Target, an ADP-ribosyl-(dinitrogen reductase) hydrolase from Betaproteobacteria, possibly a single domain: MAGKTPPVTESEIVQYFANRTGKDLIDTRAQHLTNPLTRWFIAETDFGRNLKVAYMPTNSGIVIKSAYDPNATELRIYKKVGLP

Starting binder, a nanobody (VHH): QVQLVESGGGSVQAGGSLRLSCAASGRTDSINYMAWFRQAPGKERENVAVIEWSGGSAYYAESVKGRFTISRDNAKNTVYLQMNSLKPEDTAVYYCAAIVLRRPRGDLHINIDYWGQGTQVTVSS

Co-folded model of the target and the binder:
Amino acid sequence: MAGKTPPVTESEIVQYFANRTGKDLIDTRAQHLTNPLTRWFIAETDFGRNLKVAYMPTNSGIVIKSAYDPNATELRIYKKVGLP
Amino acid sequence: QVQLVESGGGSVQAGGSLRLSCAASGRTDSINYMAWFRQAPGKERENVAVIEWSGGSAYYAESVKGRFTISRDNAKNTVYLQMNSLKPEDTAVYYCAAIVLRRPRGDLHINIDYWGQGTQVTVSS
Repeated sequence: MAGKTPPVTESEIVQYFANRTGKDLIDTRAQHLTNPLTRWFIAETDFGRNLKVAYMPTNSGIVIKSAYDPNATELRIYKKVGLP
Repeated sequence: QVQLVESGGGSVQAGGSLRLSCAASGRTDSINYMAWFRQAPGKERENVAVIEWSGGSAYYAESVKGRFTISRDNAKNTVYLQMNSLKPEDTAVYYCAAIVLRRPRGDLHINIDYWGQGTQVTVSS
């Protein structure tokens, strides 16, 4: 069980949005097609935890669908297509 | 149910300072965070700073870290944005926002539909 990451807190999700440095991307996987479309980006919390959050923007705010530590492949993709 | 009124905007030369205020009224006990956003001409609105309503912890966009400070006056339901070492790129309309977290069916909803009218900040070189 070594290597399990702690659950993502609400305060970490707020930090994630505040600390955004790159653009959001549309989640194009077929099992995640939503209305409105689900978006994601990678950003750090204030304590350096990298997070990937899948969310749906709405007129009144944001609905969080998932939040977790990204794996190495996800980090590589985001560095390639999500950062300036 | 929440009304937000910004004040303190104006014109200043680069290197100068301004302090923005945002007074909250109405049902403020439901607020989880207060935030400042800004929108420069031709750009999308961006978050500048966020403060926890009850705990006072603050979070900042990278572009303003070390120059801007968000704070809260517990007694007055007012948040402030102290803006120091202002640069021309800080020119924007600044908006105060109230953030409410809800879980109506288990999913986290971050509601930011309470906004002030905005206050203009202009920084000349």

The site combines a target helix, which carries Glu10, Val14, Gln15 and Phe17, with a loop and strand running from Ser60 to Lys65. The binder's CDR3 lies along that strand, with backbone hydrogen bonds from Leu108, Ile110 and Ile112 to target Ile64, Ile62 and Ser60, respectively. Residues are numbered sequentially along each chain, not by an antibody scheme.

All structures and binding outcomes here are computed, and none has been tested by experiment. Each design is made from the reference, the best binder so far, and compared with it. Mutations, always in the binder, carry forward only when a design becomes the reference.

Design 1: what does p.Tyr33Asn/p.Ala58Leu/p.Tyr59Leu/p.Arg103Tyr do across the three CDRs?

Result: It is predicted to bind far worse, with no reliable pose. In the reference, Tyr33 rests on target Val14, Tyr59 on Gln15 and Asp46, and Ala58 grazes Asp46, while Arg103 forms a salt bridge with Glu10. No single mutation can be blamed.

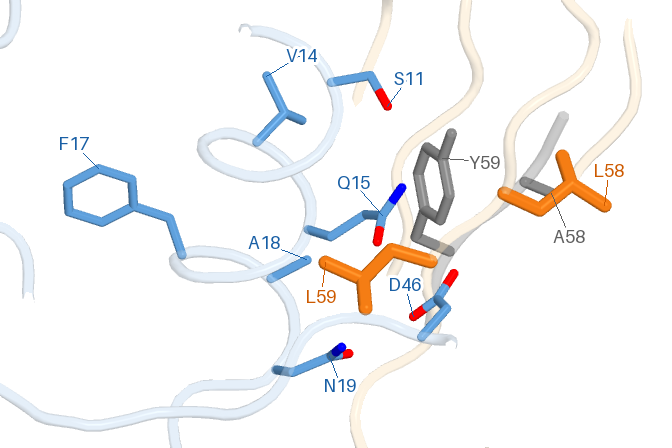
Mutations p.Tyr59Leu/p.Ala58Leu are overlaid on the reference pose near target Val14, Gln15 and Asp46, with old side chains gray, new ones orange and target residues blue. These views use one predicted model apiece and draw its polar contacts as dashes; the text counts only contacts that most of the models share.

Design 2: how does p.Leu108Val in CDR3 fare?

Result: Predicted binding is far worse, and the binder finds no convincing placement. Leu108 lies against target Glu10 and Ile64. Valine is also nonpolar, but is shorter and branches nearer the backbone, so it may not fill the same space.

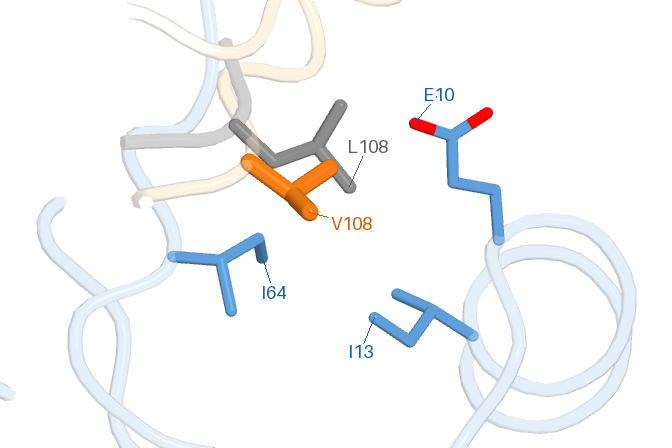
Mutation p.Leu108Val is shown with target Glu10, Ile13 and Ile64.

Design 3: what happens with p.Ile110Leu, also in CDR3?

Result: This design is predicted to bind better and becomes the reference. Leucine keeps the backbone bond to target Ile62 and the contact with Ile64, but loses isoleucine's contact with Phe17. The contacts do not explain the gain.

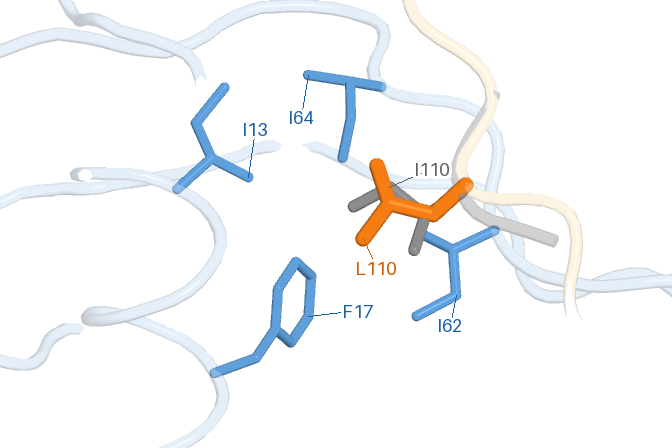
Mutation p.Ile110Leu is shown among target Ile13, Phe17, Ile62 and Ile64.

Design 4: what follows from the adjacent pair p.Leu108Lys/p.His109Val?

Result: The pair is predicted to bind far worse, without a dependable pose. Lysine brings a charge where leucine meets target Ile64, and valine replaces the ring resting on Val63. Either could be responsible.

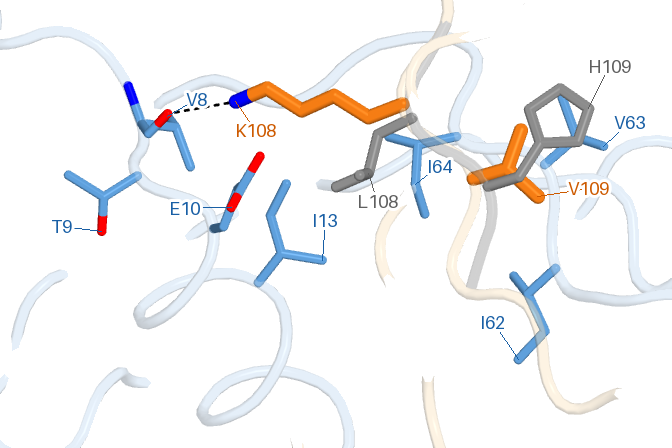
Mutations p.Leu108Lys/p.His109Val appear beside target Glu10, Val63 and Ile64.

Design 5: how does p.Tyr59Met in CDR2 compare?

Result: The binder is predicted to bind better, making this the reference. Tyr59 now lies on target Val14 and Gln15, and methionine keeps both while adding Ala18. Its flexible, nonpolar chain plausibly suits this face of the helix, although binder Val50 loses touch with Val14.

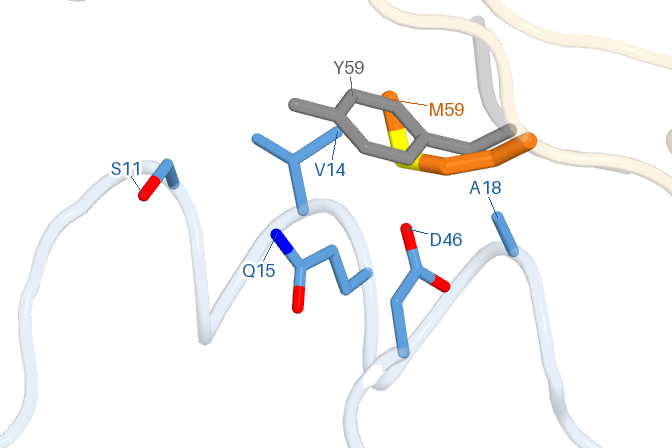
Mutation p.Tyr59Met faces target Val14, Gln15 and Ala18.

Design 6: what is the effect of p.Tyr33Phe/p.Asp107Leu/p.Ile112Val/p.Asp113Asn?

Result: Modelled binding is far worse, and no pose can be trusted. Leu107 cannot form aspartate's salt bridge to target Lys65. The other mutations alter residues touching Val14 (Tyr33), Gly61 (Ile112) and Ser60 (Asp113), so the cause remains open.

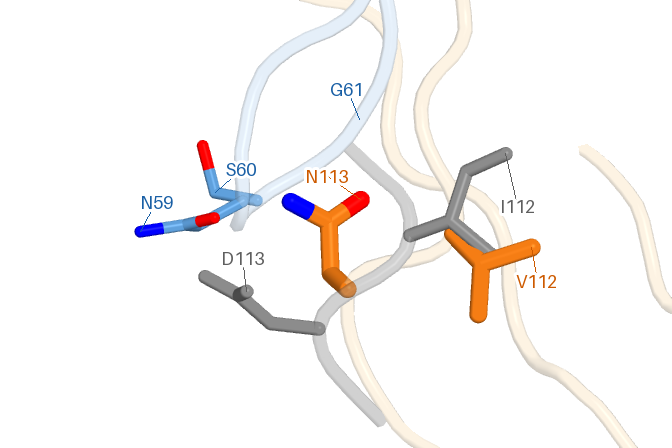
Mutations p.Ile112Val/p.Asp113Asn are overlaid on the reference pose by target Asn59, Ser60 and Gly61.

Design 7: what comes of p.Met59Tyr/p.His109Met/p.Leu110Tyr/p.Ile112Leu?

Result: Together they are predicted to bind better, and all four enter the reference. Leu110 touches target Phe17 and Ile64 in the outgoing model, whereas Tyr110 lies against Ile13, Val14 and Ile64 and hydrogen-bonds to the Glu10 backbone, keeping the backbone bond to Ile62. Met109 extends histidine's Val63 contact to Ser60 and Gly61. Leu112 keeps isoleucine's contacts, and Tyr59 gives up Ala18.

Elsewhere, binder Val50 regains Val14, binder Lys65 hydrogen-bonds to target Asn19, and binder Asp107 presses against target Lys65. Broader packing may explain the gain, but the credit is shared.

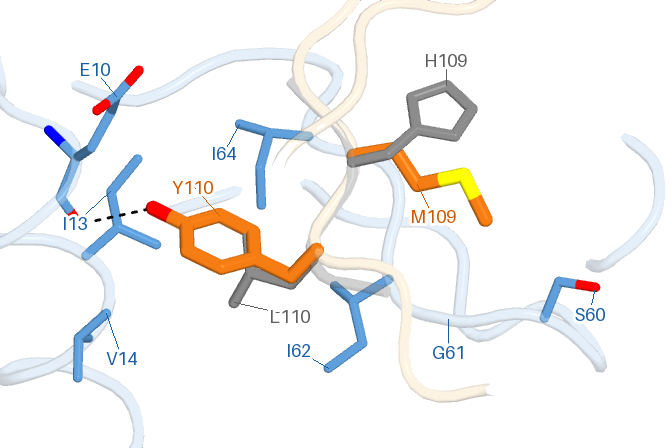
Mutations p.Leu110Tyr/p.His109Met are shown with target Glu10, Ile13, Val14, Ser60 and Gly61.

Design 8: how does the binder respond to p.Tyr59Ser/p.Met109His?

Result: It is predicted to bind far worse and has no credible pose. Serine removes the ring covering target Val14 and Gln15, while histidine replaces the methionine spanning Ser60, Gly61 and Val63. Packing may suffer on both helix and strand.

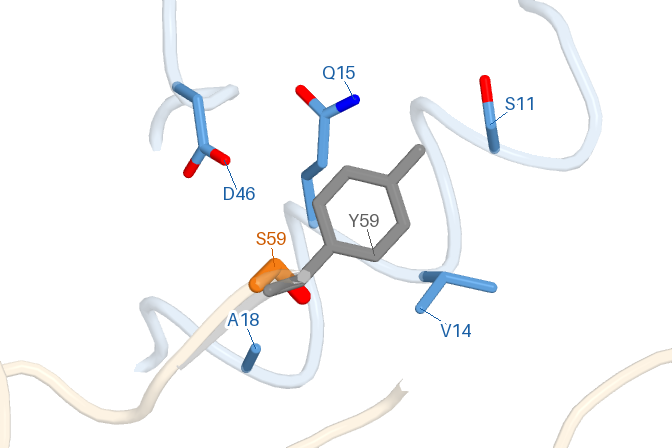
Mutation p.Tyr59Ser is overlaid on the reference pose near target Val14, Gln15 and Asp46.

Design 9: what about p.Met109Ala/p.Leu112Tyr in CDR3?

Result: The prediction is far worse binding, with placement uncertain. Alanine probably cannot cover methionine's stretch of the target strand, and tyrosine may crowd the spot where Leu112 meets Gly61. The two effects are not separated.

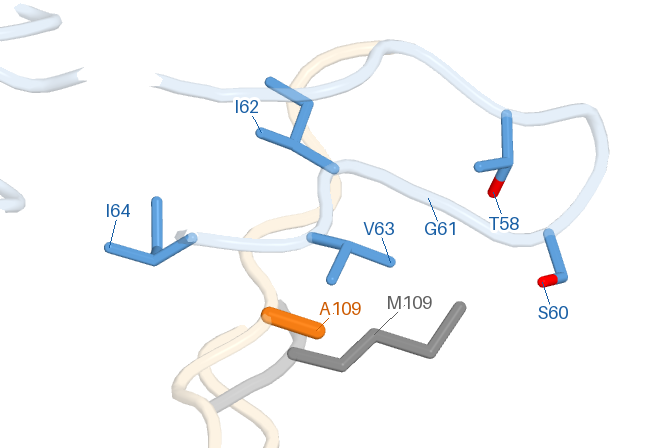
Mutation p.Met109Ala is shown along target Ser60, Gly61 and Val63.

Design 10: where does p.Leu101Ile/p.Asp113Thr lead?

Result: This combination is predicted to bind far worse, leaving no reliable pose. Leu101 rests on target Glu10, and Asp113 both touches and hydrogen-bonds to Ser60. Both replacements branch next to the backbone, and either might disturb these contacts.

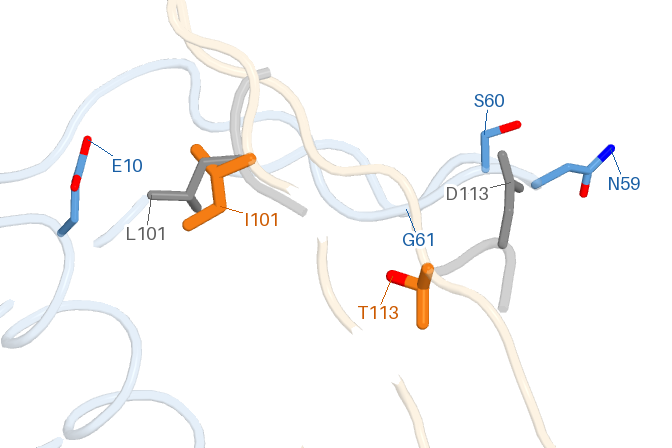
Mutations p.Asp113Thr/p.Leu101Ile are overlaid on the reference pose with target Glu10 and Ser60.

Design 11: what does p.Asp113Leu do by itself?

Result: Predicted binding is far worse, with no convincing pose. Leucine is similar in size to aspartate, but its side chain cannot hydrogen-bond to target Ser60. This suggests that aspartate's particular polar shape matters here.

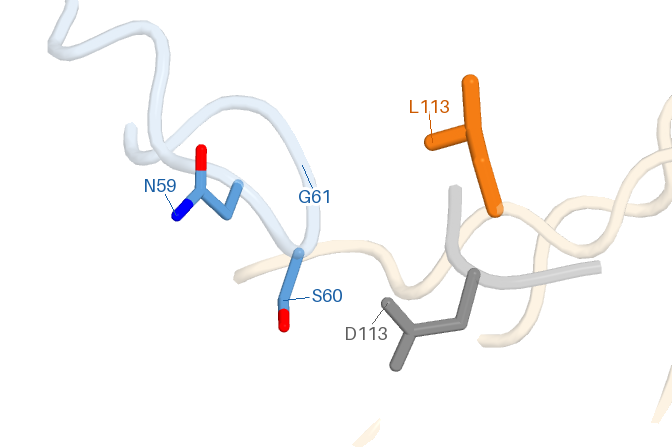
Mutation p.Asp113Leu is overlaid on the reference pose beside target Asn59, Ser60 and Gly61.

Design 12: how does p.Val50Phe/p.Arg103Tyr, in CDR2 and CDR3, compare?

Result: It is predicted to bind better and takes over as the reference. Val50 touches only target Val14, while Phe50 also reaches Ala18. Arg103 by now merely brushes Glu10, and Tyr103 makes no lasting contact. Binder Asn47 gains a hydrogen bond to the target Phe17 backbone, and Asp107 loses its packing against target Lys65. The larger nonpolar surface at 50 is a plausible cause, though it is not tested alone.

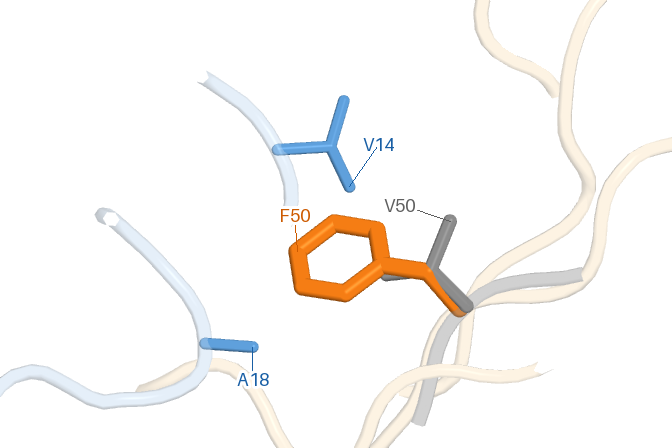
Mutation p.Val50Phe faces target Val14 and Ala18.

Design 13: what does p.Tyr59Phe change?

Result: Predicted binding is about the same, so Tyr59 stays. Both rings lie on target Val14 and Gln15, which suggests that the hydroxyl adds little.

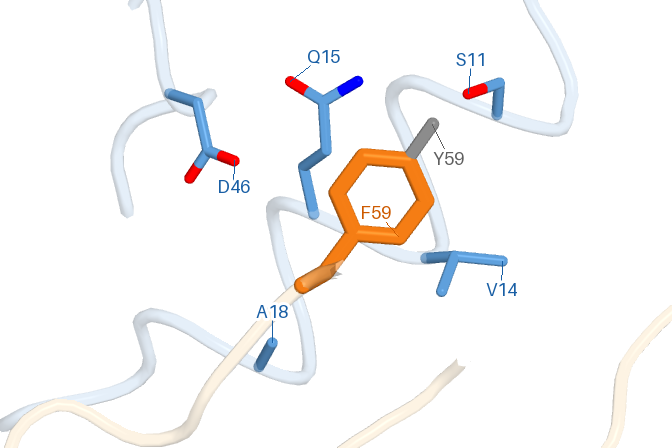
Mutation p.Tyr59Phe is shown with target Val14, Gln15 and Asp46.

Design 14: how does p.Ala58Lys/p.Tyr59Gln in CDR2 fare?

Result: The design is predicted to bind worse. Gln59 keeps the contacts with target Val14 and Gln15 and adds a hydrogen bond to Asp46, while Lys58 loses alanine's faint touch on Asp46. Binder Asn47 loses its bond to Phe17, and binder Glu52 comes close to target Glu10. Repulsion between those negative charges may contribute.

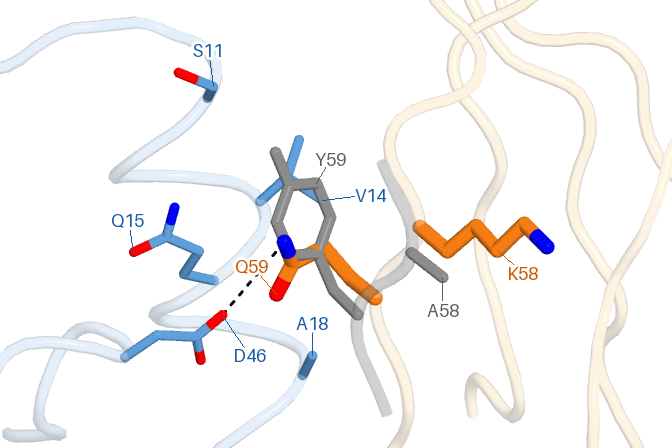
Mutations p.Tyr59Gln/p.Ala58Lys appear near target Val14, Gln15 and Asp46.

Design 15: what happens with p.Tyr59Ser alone?

Result: It is predicted to bind worse. Serine trades the packing on target Val14 and Gln15 for a hydrogen bond to Asp46. Binder Tyr33 and Glu52 also gain hydrogen bonds to target Ser11, and Tyr103 gains one to Glu10. These polar contacts apparently do not make up for the lost covering of the helix.

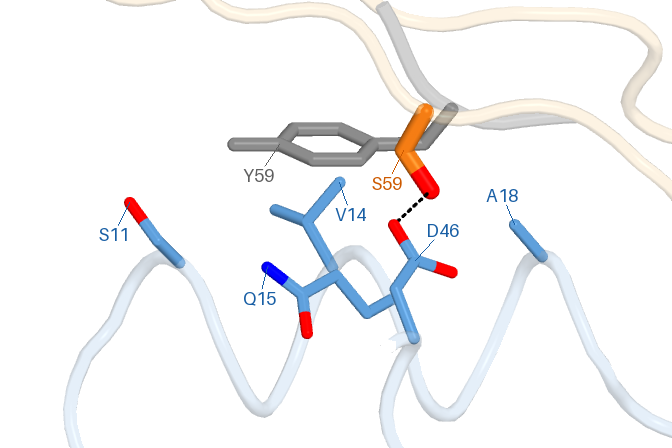
Mutation p.Tyr59Ser is shown with target Ser11, Val14, Gln15 and Asp46.

Design 16: what is the effect of p.Asp107Tyr in CDR3?

Result: Modelled binding is essentially unchanged, and Asp107 is retained. The salt bridge to target Lys65 gives way to a ring lying against that lysine. Either interaction seems to serve.

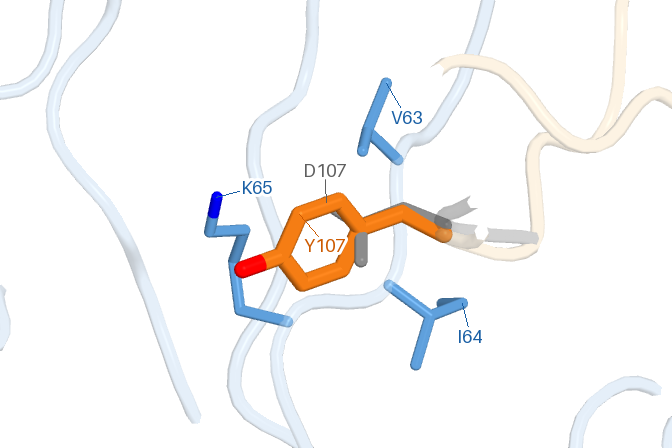
Mutation p.Asp107Tyr is shown by target Val63, Ile64 and Lys65.

Design 17: how does the binder take p.Leu108Glu?

Result: It is predicted to bind far worse, with no dependable placement. Glutamate would put a negative charge where leucine meets nonpolar target Ile64 and acidic Glu10, probably a poor match for both.

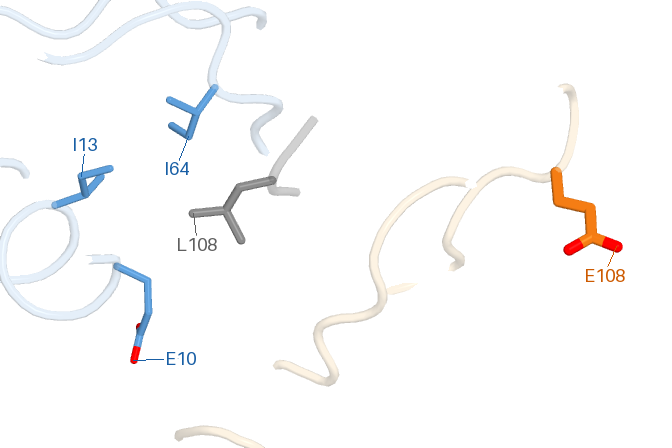
Mutation p.Leu108Glu is overlaid on the reference pose among target Glu10, Ile13 and Ile64.

Design 18: what follows from p.Tyr110Ile?

Result: The binder is predicted to bind far worse, and its pose shifts. Isoleucine keeps target Ile13, Ile64 and the backbone bond to Ile62, and picks up Phe17, but loses Val14 and the hydrogen bond to the Glu10 backbone. Binder Asn47 and Lys65 lose their hydrogen bonds, and Leu108 leaves Glu10. New contacts from Phe50 to target Gln15 and Tyr103 to Glu10 do not compensate. Tyrosine's reach appears to help hold the helix and CDR3 together.

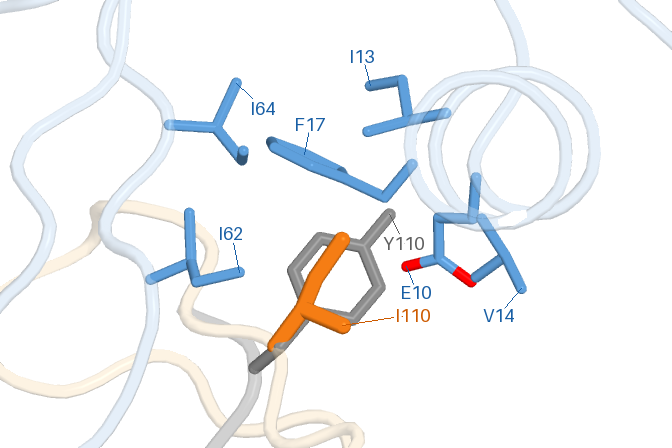
Mutation p.Tyr110Ile is shown with target Glu10, Ile13, Val14, Phe17 and Ile64.

Design 19: what does p.Leu108Gly/p.Asn111Lys do?

Result: Predicted binding is far worse, and no reliable pose emerges. Glycine removes the side chain lying on target Glu10 and Ile64, while lysine replaces an asparagine that hydrogen-bonds to the Ser60 backbone. Either loss could matter.

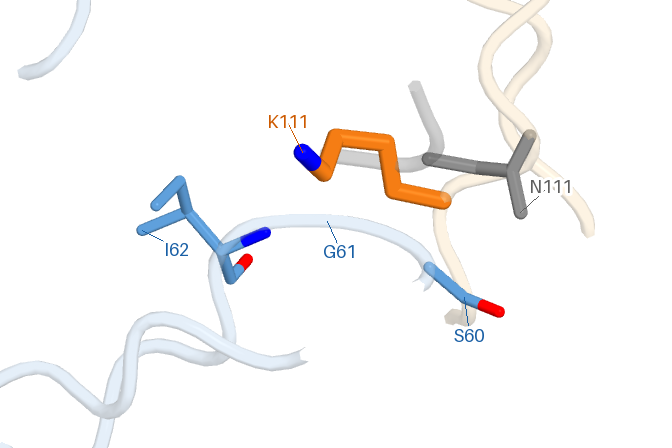
Mutation p.Asn111Lys is overlaid on the reference pose beside target Ser60, Gly61 and Ile62.

The best binder overall is design 12, which differs from the start by p.Val50Phe/p.Arg103Tyr/p.His109Met/p.Ile110Tyr/p.Ile112Leu. It is predicted to bind far better than the starting nanobody, with a confidently modelled interface.

Final binder: QVQLVESGGGSVQAGGSLRLSCAASGRTDSINYMAWFRQAPGKERENVAFIEWSGGSAYYAESVKGRFTISRDNAKNTVYLQMNSLKPEDTAVYYCAAIVLRYPRGDLMYNLDYWGQGTQVTVSS

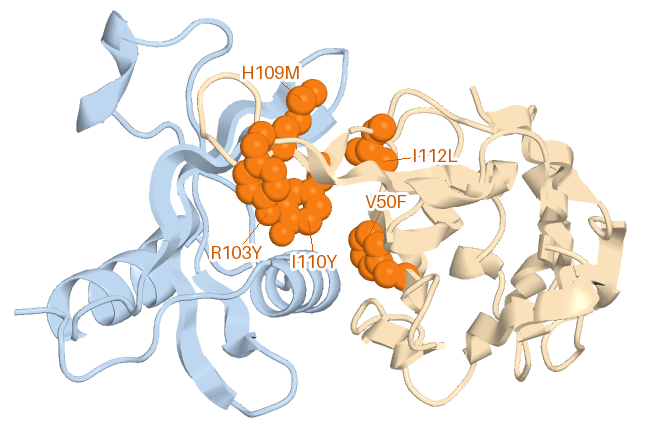
The whole final complex shows the target in pale blue and the binder in pale orange, with side chains that differ from the start as orange spheres.

For this target, the predictions favor a CDR3 that pairs its backbone with Ser60, Ile62 and Ile64 while its side chains reach the helix. Binder positions 108 and 110 stand out. Leucine is favored at 108, where every design with a smaller or charged residue loses its pose. Tyrosine is favored at 110, combining nonpolar packing with a hydrogen bond to the target Glu10 backbone. Aspartate suits 113, beside target Ser60. Met109, Asn111 and Leu112 complete this stretch, though none is tested alone.

Over target Val14, Gln15 and Ala18, the predictions favor large, mostly nonpolar side chains: tyrosine, phenylalanine or methionine at binder position 59, and probably phenylalanine at 50. The starting salt bridges look negotiable, since 107 accepts tyrosine and the best design does without Arg103. They argue against shrinking or charging Leu108, putting isoleucine at 110 or leucine at 113, and giving up packing on the helix for extra hydrogen bonds.